Researcher: The target is the phage gp6-like head-tail connector protein from Lactococcus: MDLKEYKEQIKEKLEFLQEPQKPDDAAYMKHYEMVLDFVIDKVLNDVSLYTHIPIEEFPDSIFQTIVMLASNFIDSFGLINDEETNANQDIKEISEGDTKVVYADKRLRLQQSLSSSSINGNFTALLNSVRRLP

The starting design is a 63-residue minibinder: SSPKEKERLEAIEKYEYYLDLLYSIMRVLYKKAPEPSGADGNLLRELKQKVKEAEEALKKLRQ

Backbone model:
Amino acid sequence: MDLKEYKEQIKEKLEFLQEPQKPDDAAYMKHYEMVLDFVIDKVLNDVSLYTHIPIEEFPDSIFQTIVMLASNFIDSFGLINDEETNANQDIKEISEGDTKVVYADKRLRLQQSLSSSSINGNFTALLNSVRRLP
Amino acid sequence: SSPKEKERLEAIEKYEYYLDLLYSIMRVLYKKAPEPSGADGNLLRELKQKVKEAEEALKKLRQ
Repeated sequence: MDLKEYKEQIKEKLEFLQEPQKPDDAAYMKHYEMVLDFVIDKVLNDVSLYTHIPIEEFPDSIFQTIVMLASNFIDSFGLINDEETNANQDIKEISEGDTKVVYADKRLRLQQSLSSSSINGNFTALLNSVRRLP
Repeated sequence: SSPKEKERLEAIEKYEYYLDLLYSIMRVLYKKAPEPSGADGNLLRELKQKVKEAEEALKKLRQ
């Protein structure tokens, strides 16, 4: 597999999932590109370490998982979008007493960060299915 | 200024943006706990190493 081409395919999907809010702002776009490159490299390395598969040998079956892990990492740390403008907020008033969705939204982001570096439980089943022994 | 000096200044600016990114992630981790552990602790150690490498690169570029 051509690693440069593989990263570009991931980046194209990420650009679709994490559209830049200020595409005409040169400084913003410089930061945006740096975030995508950083997160792609991080997720690829984390998945490689978790699966014991060299990046260049990744099976096609995990491509979408890599894209979603990268997108979720960006959301969890607010790297591109303001938390208040995050399109992934499913704001609902599920409350008993004074606890409100505003608390839950910020706590959910913290809990997602606590669950893994860039890998979370929603995707470990698929990664385990391709995982190699050391 | 020369083309080499312009490239040096652009590289400095790129590393400064990169450091800002790394520190922003670290700030989120410290908000979660004063001593991040588990996966967050592993991320923090990784980020600290990347900061160290970027700071060393900046030191060379600024000389």

How does it sit?

Modeller: All structures and outcomes here are a model's predictions, plausible but untested by experiment. The binder's first helix lays Y18, L21, L22, I25, V28 and L29 across a hydrophobic target patch: M34, V35, F38, F77 and L79. Its second helix adds L43, E46 and K50. This design is the template, the running best on which edits are made.

Researcher: The first trial is E13->W + K14->V. Binder E13 forms a salt bridge with target K30, and K14 grazes target M34. What happens?

Modeller: Computed binding goes down, and the binder has no reliable placement. Losing the charge pair may contribute.

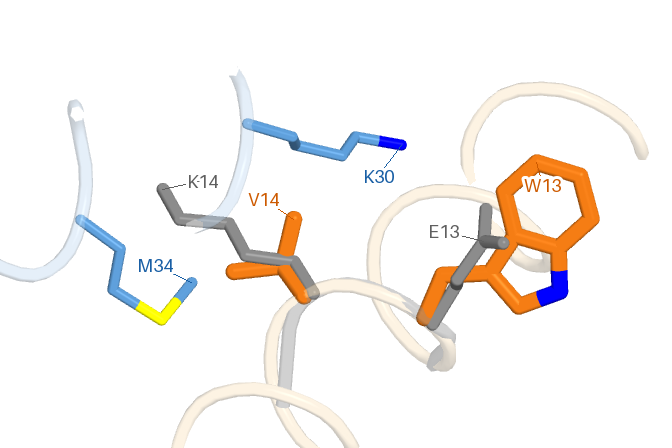
E13->W + K14->V on the template's pose near target K30 and M34, with old side chains gray, new ones orange and target residues blue. Here and below, any dashes link polar atoms that lie close in one sampled model; only those that persist from model to model count as bonds in the text.

Researcher: And L43->K + E46->M? L43 rests against target K42, F73 and F77; E46 pairs with target K42, close to the target's like-charged D46.

Modeller: The calculation disfavors it, leaving the pose uncertain. Lysine probably suits neither the aromatic rings nor the positive K42.

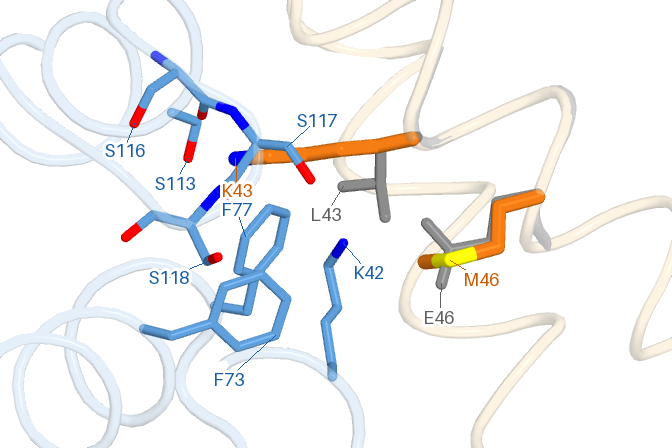
L43->K + E46->M beside target K42, F73 and F77.

Researcher: What about L21->T + V28->F? L21 meets target V35, F38 and L79, while V28 touches target F77.

Modeller: It is less likely to bind, by the model. The new contacts are unresolved, but small, polar threonine probably covers that greasy surface poorly.

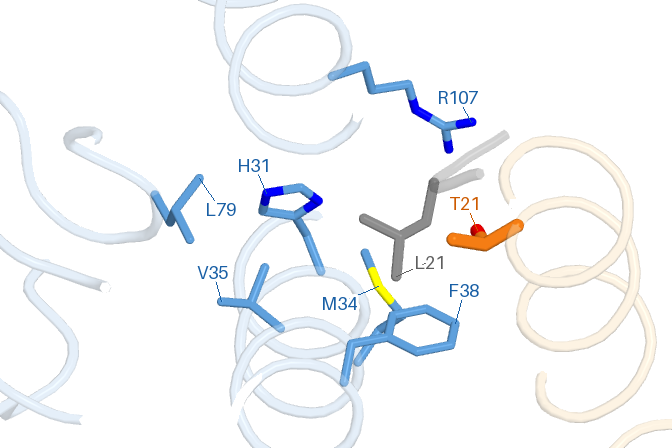
L21->T among target V35, F38 and L79.

Researcher: K14->F + V28->F changes residues that skim target M34 and touch target F77, respectively. How does it fare?

Modeller: Computed binding falls, with no dependable pose. Both trials with binder F28 lose, hinting at excess bulk, though neither isolates it.

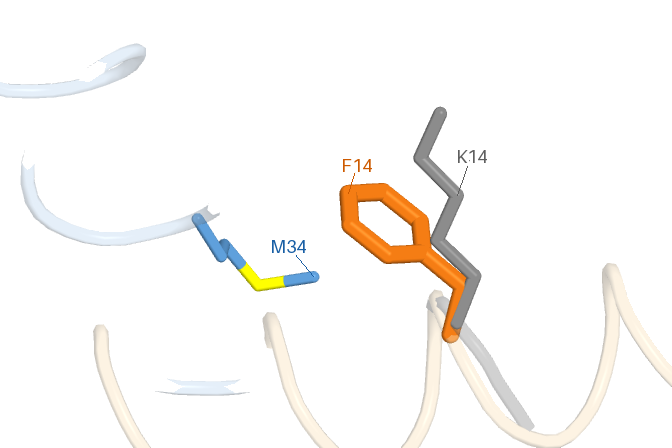
K14->F next to target M34.

Researcher: And K32->R + D40->N? K32 lies against target L110 and S113; D40 has no lasting target contact.

Modeller: This pair is disfavored by the calculation. No trustworthy pose emerges, and the contacts don't explain why such mild edits hurt.

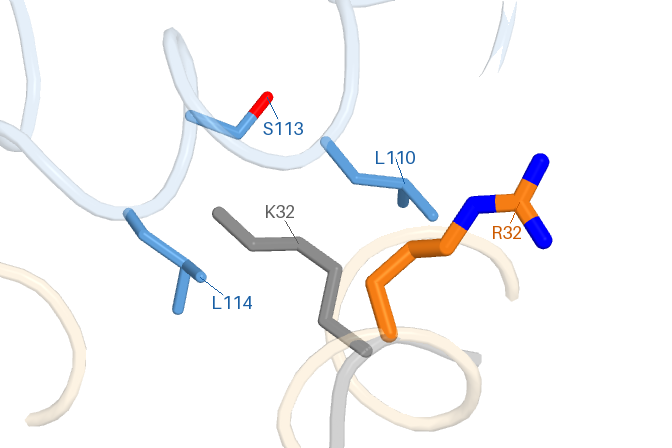
K32->R near target L110 and S113.

Researcher: What does Y18->H + K50->E do? Both original residues touch target F38, and Y18 also meets target M34.

Modeller: Binding becomes less likely, by the model. Placement is uncertain; histidine and glutamate may offer F38 too little nonpolar surface.

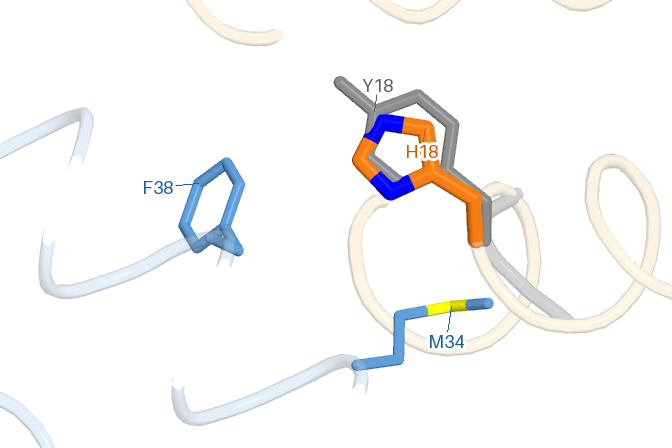
Y18->H beside target M34 and F38.

Researcher: How about L22->A + L43->M? L22 contacts target F38, and L43 target K42, F73 and F77.

Modeller: Computed binding drops, and the pose is unsettled. Alanine may be too short to reach F38.

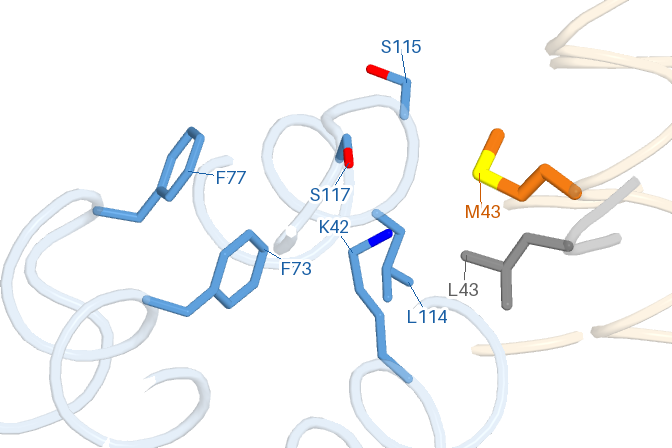
L43->M near target K42, F73 and F77.

Researcher: And Y17->F + D40->Y? Y17 leans on target K30 and M34, while D40 lacks a steady partner.

Modeller: The calculation disfavors the variant. Without a reliable pose, the contacts cannot say whether the lost hydroxyl or the added ring matters.

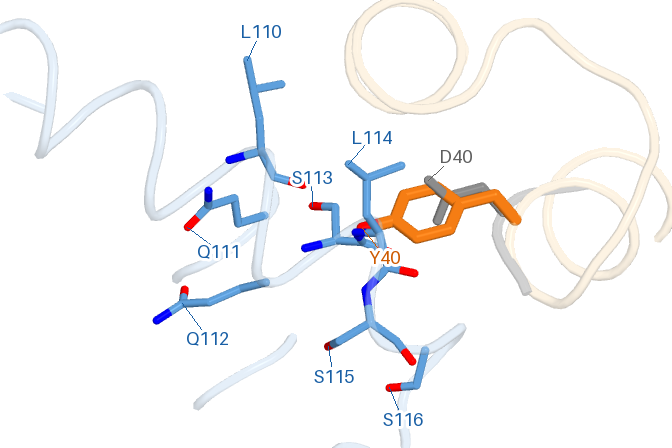
D40->Y alongside target L110 through S116.

Researcher: In Y18->Q + I25->M, Y18 starts against target M34 and F38, and I25 against target F38 and F77. What follows?

Modeller: The design is less likely to bind, by the model, and cannot be placed confidently. Flexible side chains may cover F38 less well than a ring and a branched one.

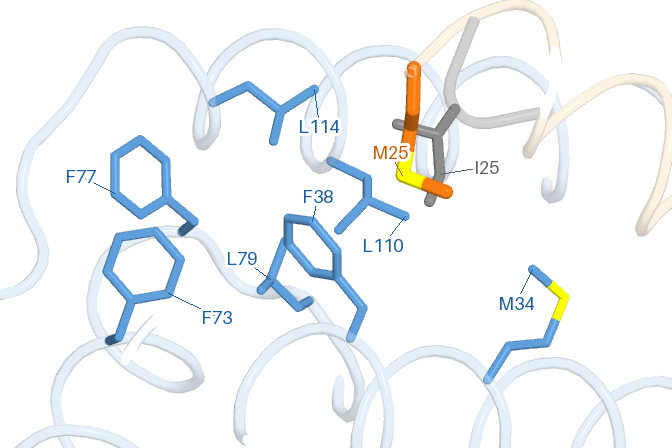
I25->M among target F38, F73 and F77.

Researcher: What of E46->A + K50->Y? E46 pairs with target K42, and K50 lies along target F38.

Modeller: Computed binding declines. The new contacts are unclear, but the missing salt bridge is a plausible cost.

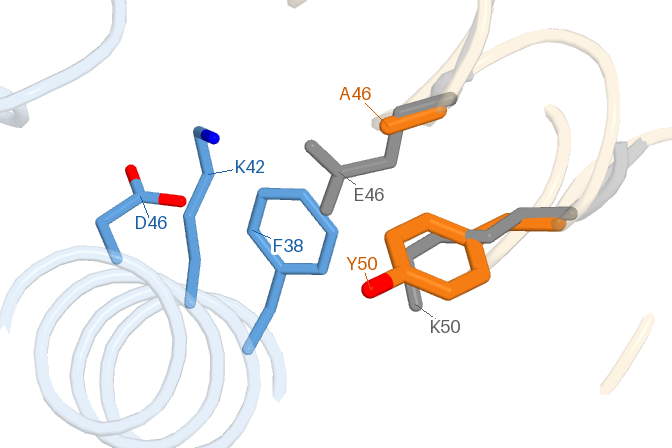
E46->A + K50->Y near target F38, K42 and D46.

Researcher: And E13->H + S24->P? E13 bridges to target K30, and S24 brushes target L79.

Modeller: It is disfavored by the calculation, with no settled pose. Proline probably disturbs the first helix, and histidine is a poor substitute for a negative charge.

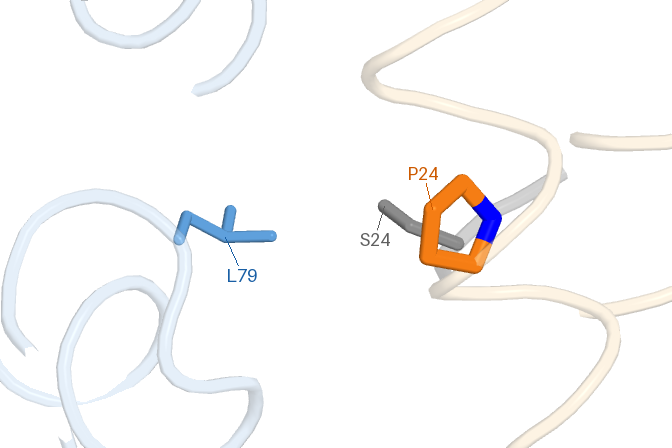
S24->P beside target L79.

Researcher: E13->A + L43->Q alters that same bridge and the leucine against target K42, F73 and F77. The result?

Modeller: Computed binding goes down. The pose is doubtful, plausibly because a charge pair and a hydrophobic contact are removed together.

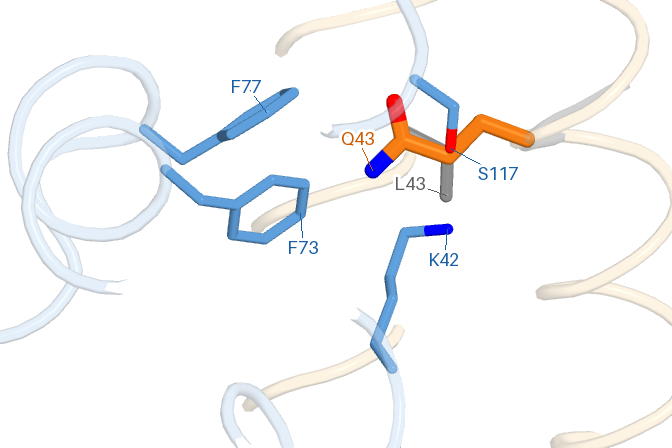
L43->Q beside target K42, F73 and F77.

Researcher: What about Y17->I + A39->P? Y17 touches target K30 and M34; A39 only grazes target S116 and S117.

Modeller: This design is far more likely to bind, by the model, and becomes the template. The pose shifts: I17 keeps both contacts, P39 meets target S115 and makes a backbone hydrogen bond to S116, and binder E13 now also packs against target K30. Compact isoleucine may seat better, or proline may steady the backbone; their contributions cannot be separated.

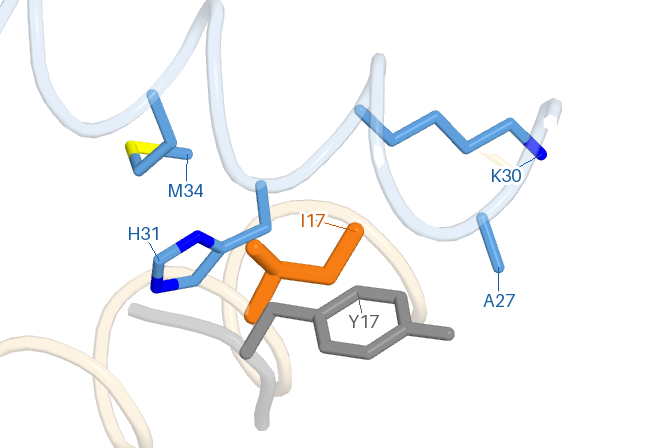
Y17->I near target K30, H31 and M34.

Researcher: And S24->K + K32->R? In this template, S24 brushes target L79 and K32 touches target Q111.

Modeller: Computed binding goes up, so both edits join the template. K24 hydrogen-bonds to the target's G78 backbone and lies against L79. R32 hydrogen-bonds to target S76, at both backbone and side chain, and rests on F77. Binder I25 also gains target F73. Long side chains with donor tips seem to suit this helix end and loop. R32 lost earlier alongside D40->N, so its value may depend on context.

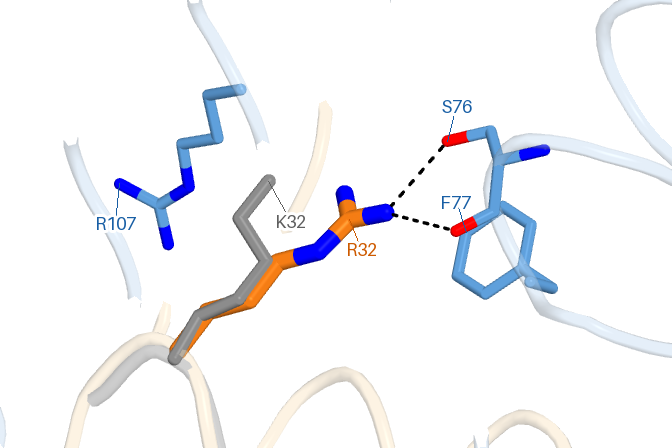
K32->R beside target S76 and F77.

Researcher: How does E13->T + L21->R fare? E13 pairs with target K30; L21 now contacts target M34, V35, F38 and L79.

Modeller: The calculation strongly disfavors it and finds no convincing pose. Burying arginine's charge in that hydrophobic patch is probably costly, as is losing the salt bridge.

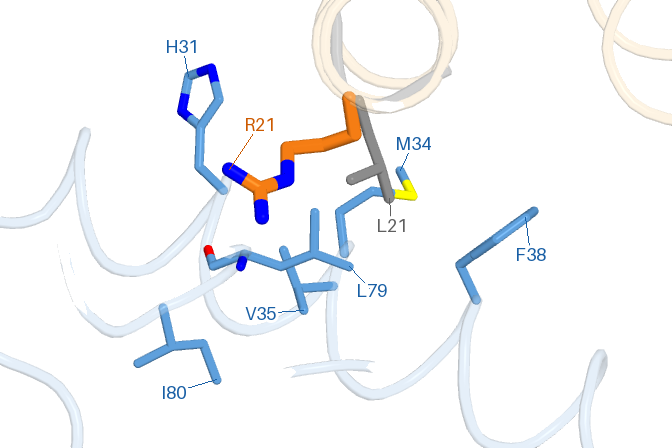
L21->R among target M34, V35, F38 and L79.

Researcher: And I17->N + D20->H? I17 sits against target K30, H31 and M34, while D20 skims H31.

Modeller: Computed binding falls sharply. The pose moves, N17 retains only M34, and H20 merely grazes target H31, Q89 and I91. Binder E13, K24 and I25 lose their packing against target K30, L79 and F73, respectively. Polar asparagine may unseat this end, loosening contacts further along.

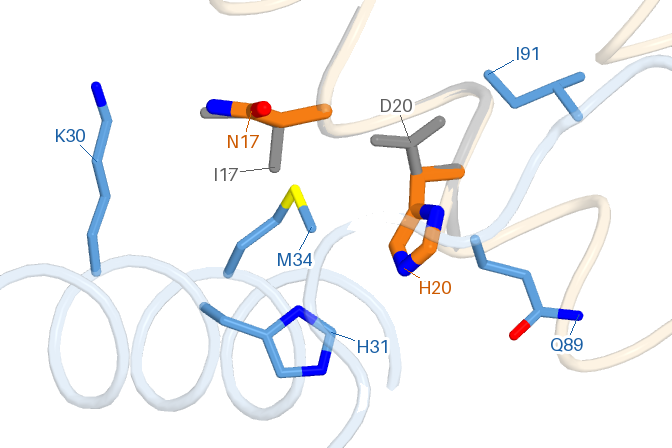
I17->N + D20->H near target K30, H31, M34, Q89 and I91.

Researcher: What about Y18->K + V28->W? Y18 covers target M34 and F38, and V28 meets target F77.

Modeller: It is far less likely to bind, by the model, and its placement is unresolved. That fits a preference for tyrosine at binder position 18 and something small at 28, without proving either.

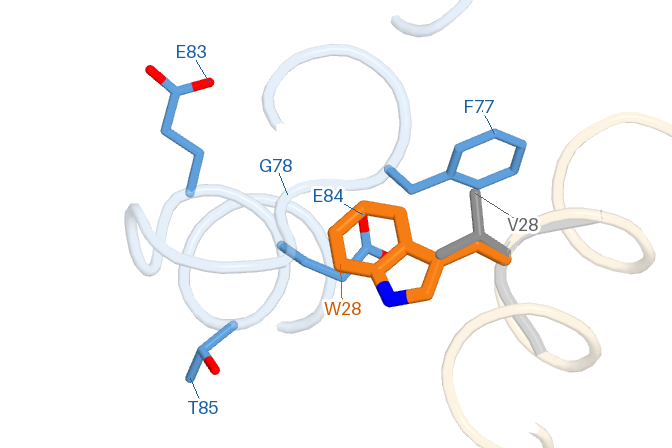
V28->W near target F77, G78 and E84.

Researcher: And E13->R + L21->F, changing the partner of target K30 and the leucine against target M34, V35, F38 and L79?

Modeller: Computed binding drops steeply, leaving no credible pose. Arginine may repel K30, and phenylalanine, though hydrophobic, may fit the patch poorly.

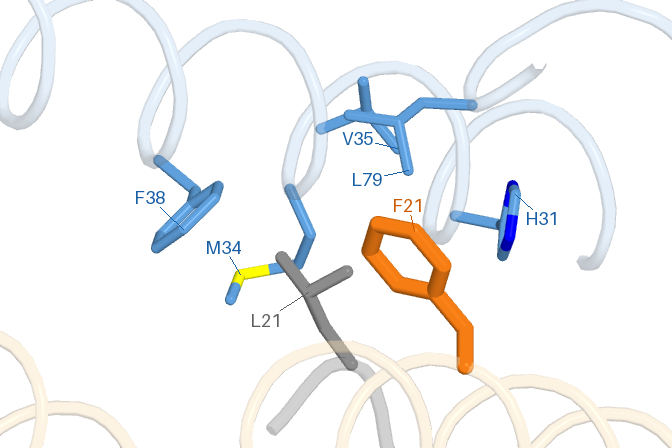
L21->F among target M34, V35, F38 and L79.

Researcher: What does I17->M + L29->M do? I17 touches target K30, H31 and M34, and L29 target F77.

Modeller: It is heavily disfavored by the calculation. Both methionines keep those partners, but binder E13 stops packing against target K30, and L21 loses target M34. Branched side chains may hold the fit better, though these small contact changes hardly explain so large a drop.

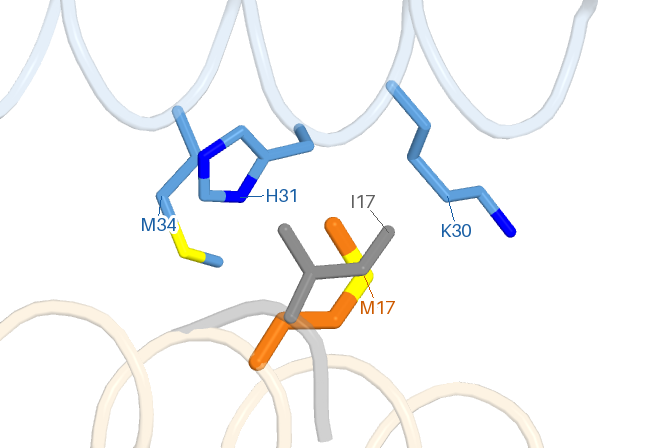
I17->M beside target K30, H31 and M34.

Researcher: Which design is best overall?

Modeller: The one carrying Y17->I + S24->K + K32->R + A39->P: SSPKEKERLEAIEKYEIYLDLLYKIMRVLYKRAPEPSGPDGNLLRELKQKVKEAEEALKKLRQ

By the model, it is far more likely to bind than the start. Its interface is confidently predicted and includes a salt bridge from binder K31 to target E84, although P39's earlier contacts no longer appear.

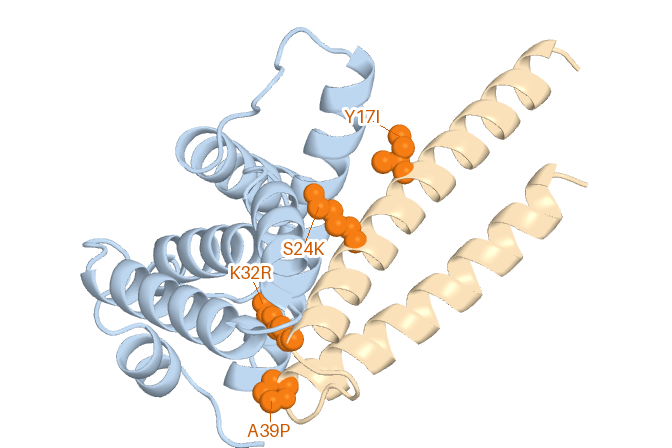
The final complex, with the target pale blue, the binder pale orange and side chains that differ from the start as orange spheres.

Researcher: What does this target want from a binder?

Modeller: The predictions favor a closely fitted hydrophobic face over target M34, F38, F73, F77 and L79. On the binder, that means branched aliphatic side chains at 17, 21, 22, 25, 28, 29 and 43, with tyrosine at 18. Around the rim, they favor glutamates at 13 and 46 facing target K30 and K42, and long hydrogen-bond donors at 24 and 32 reaching target G78 and S76.

They disfavor polar or charged replacements within the hydrophobic face, large rings at 21 or 28, methionine in place of branched residues, proline at 24, and removal of either glutamate's salt bridge. Because every trial pairs two edits, each single-position preference remains an inference.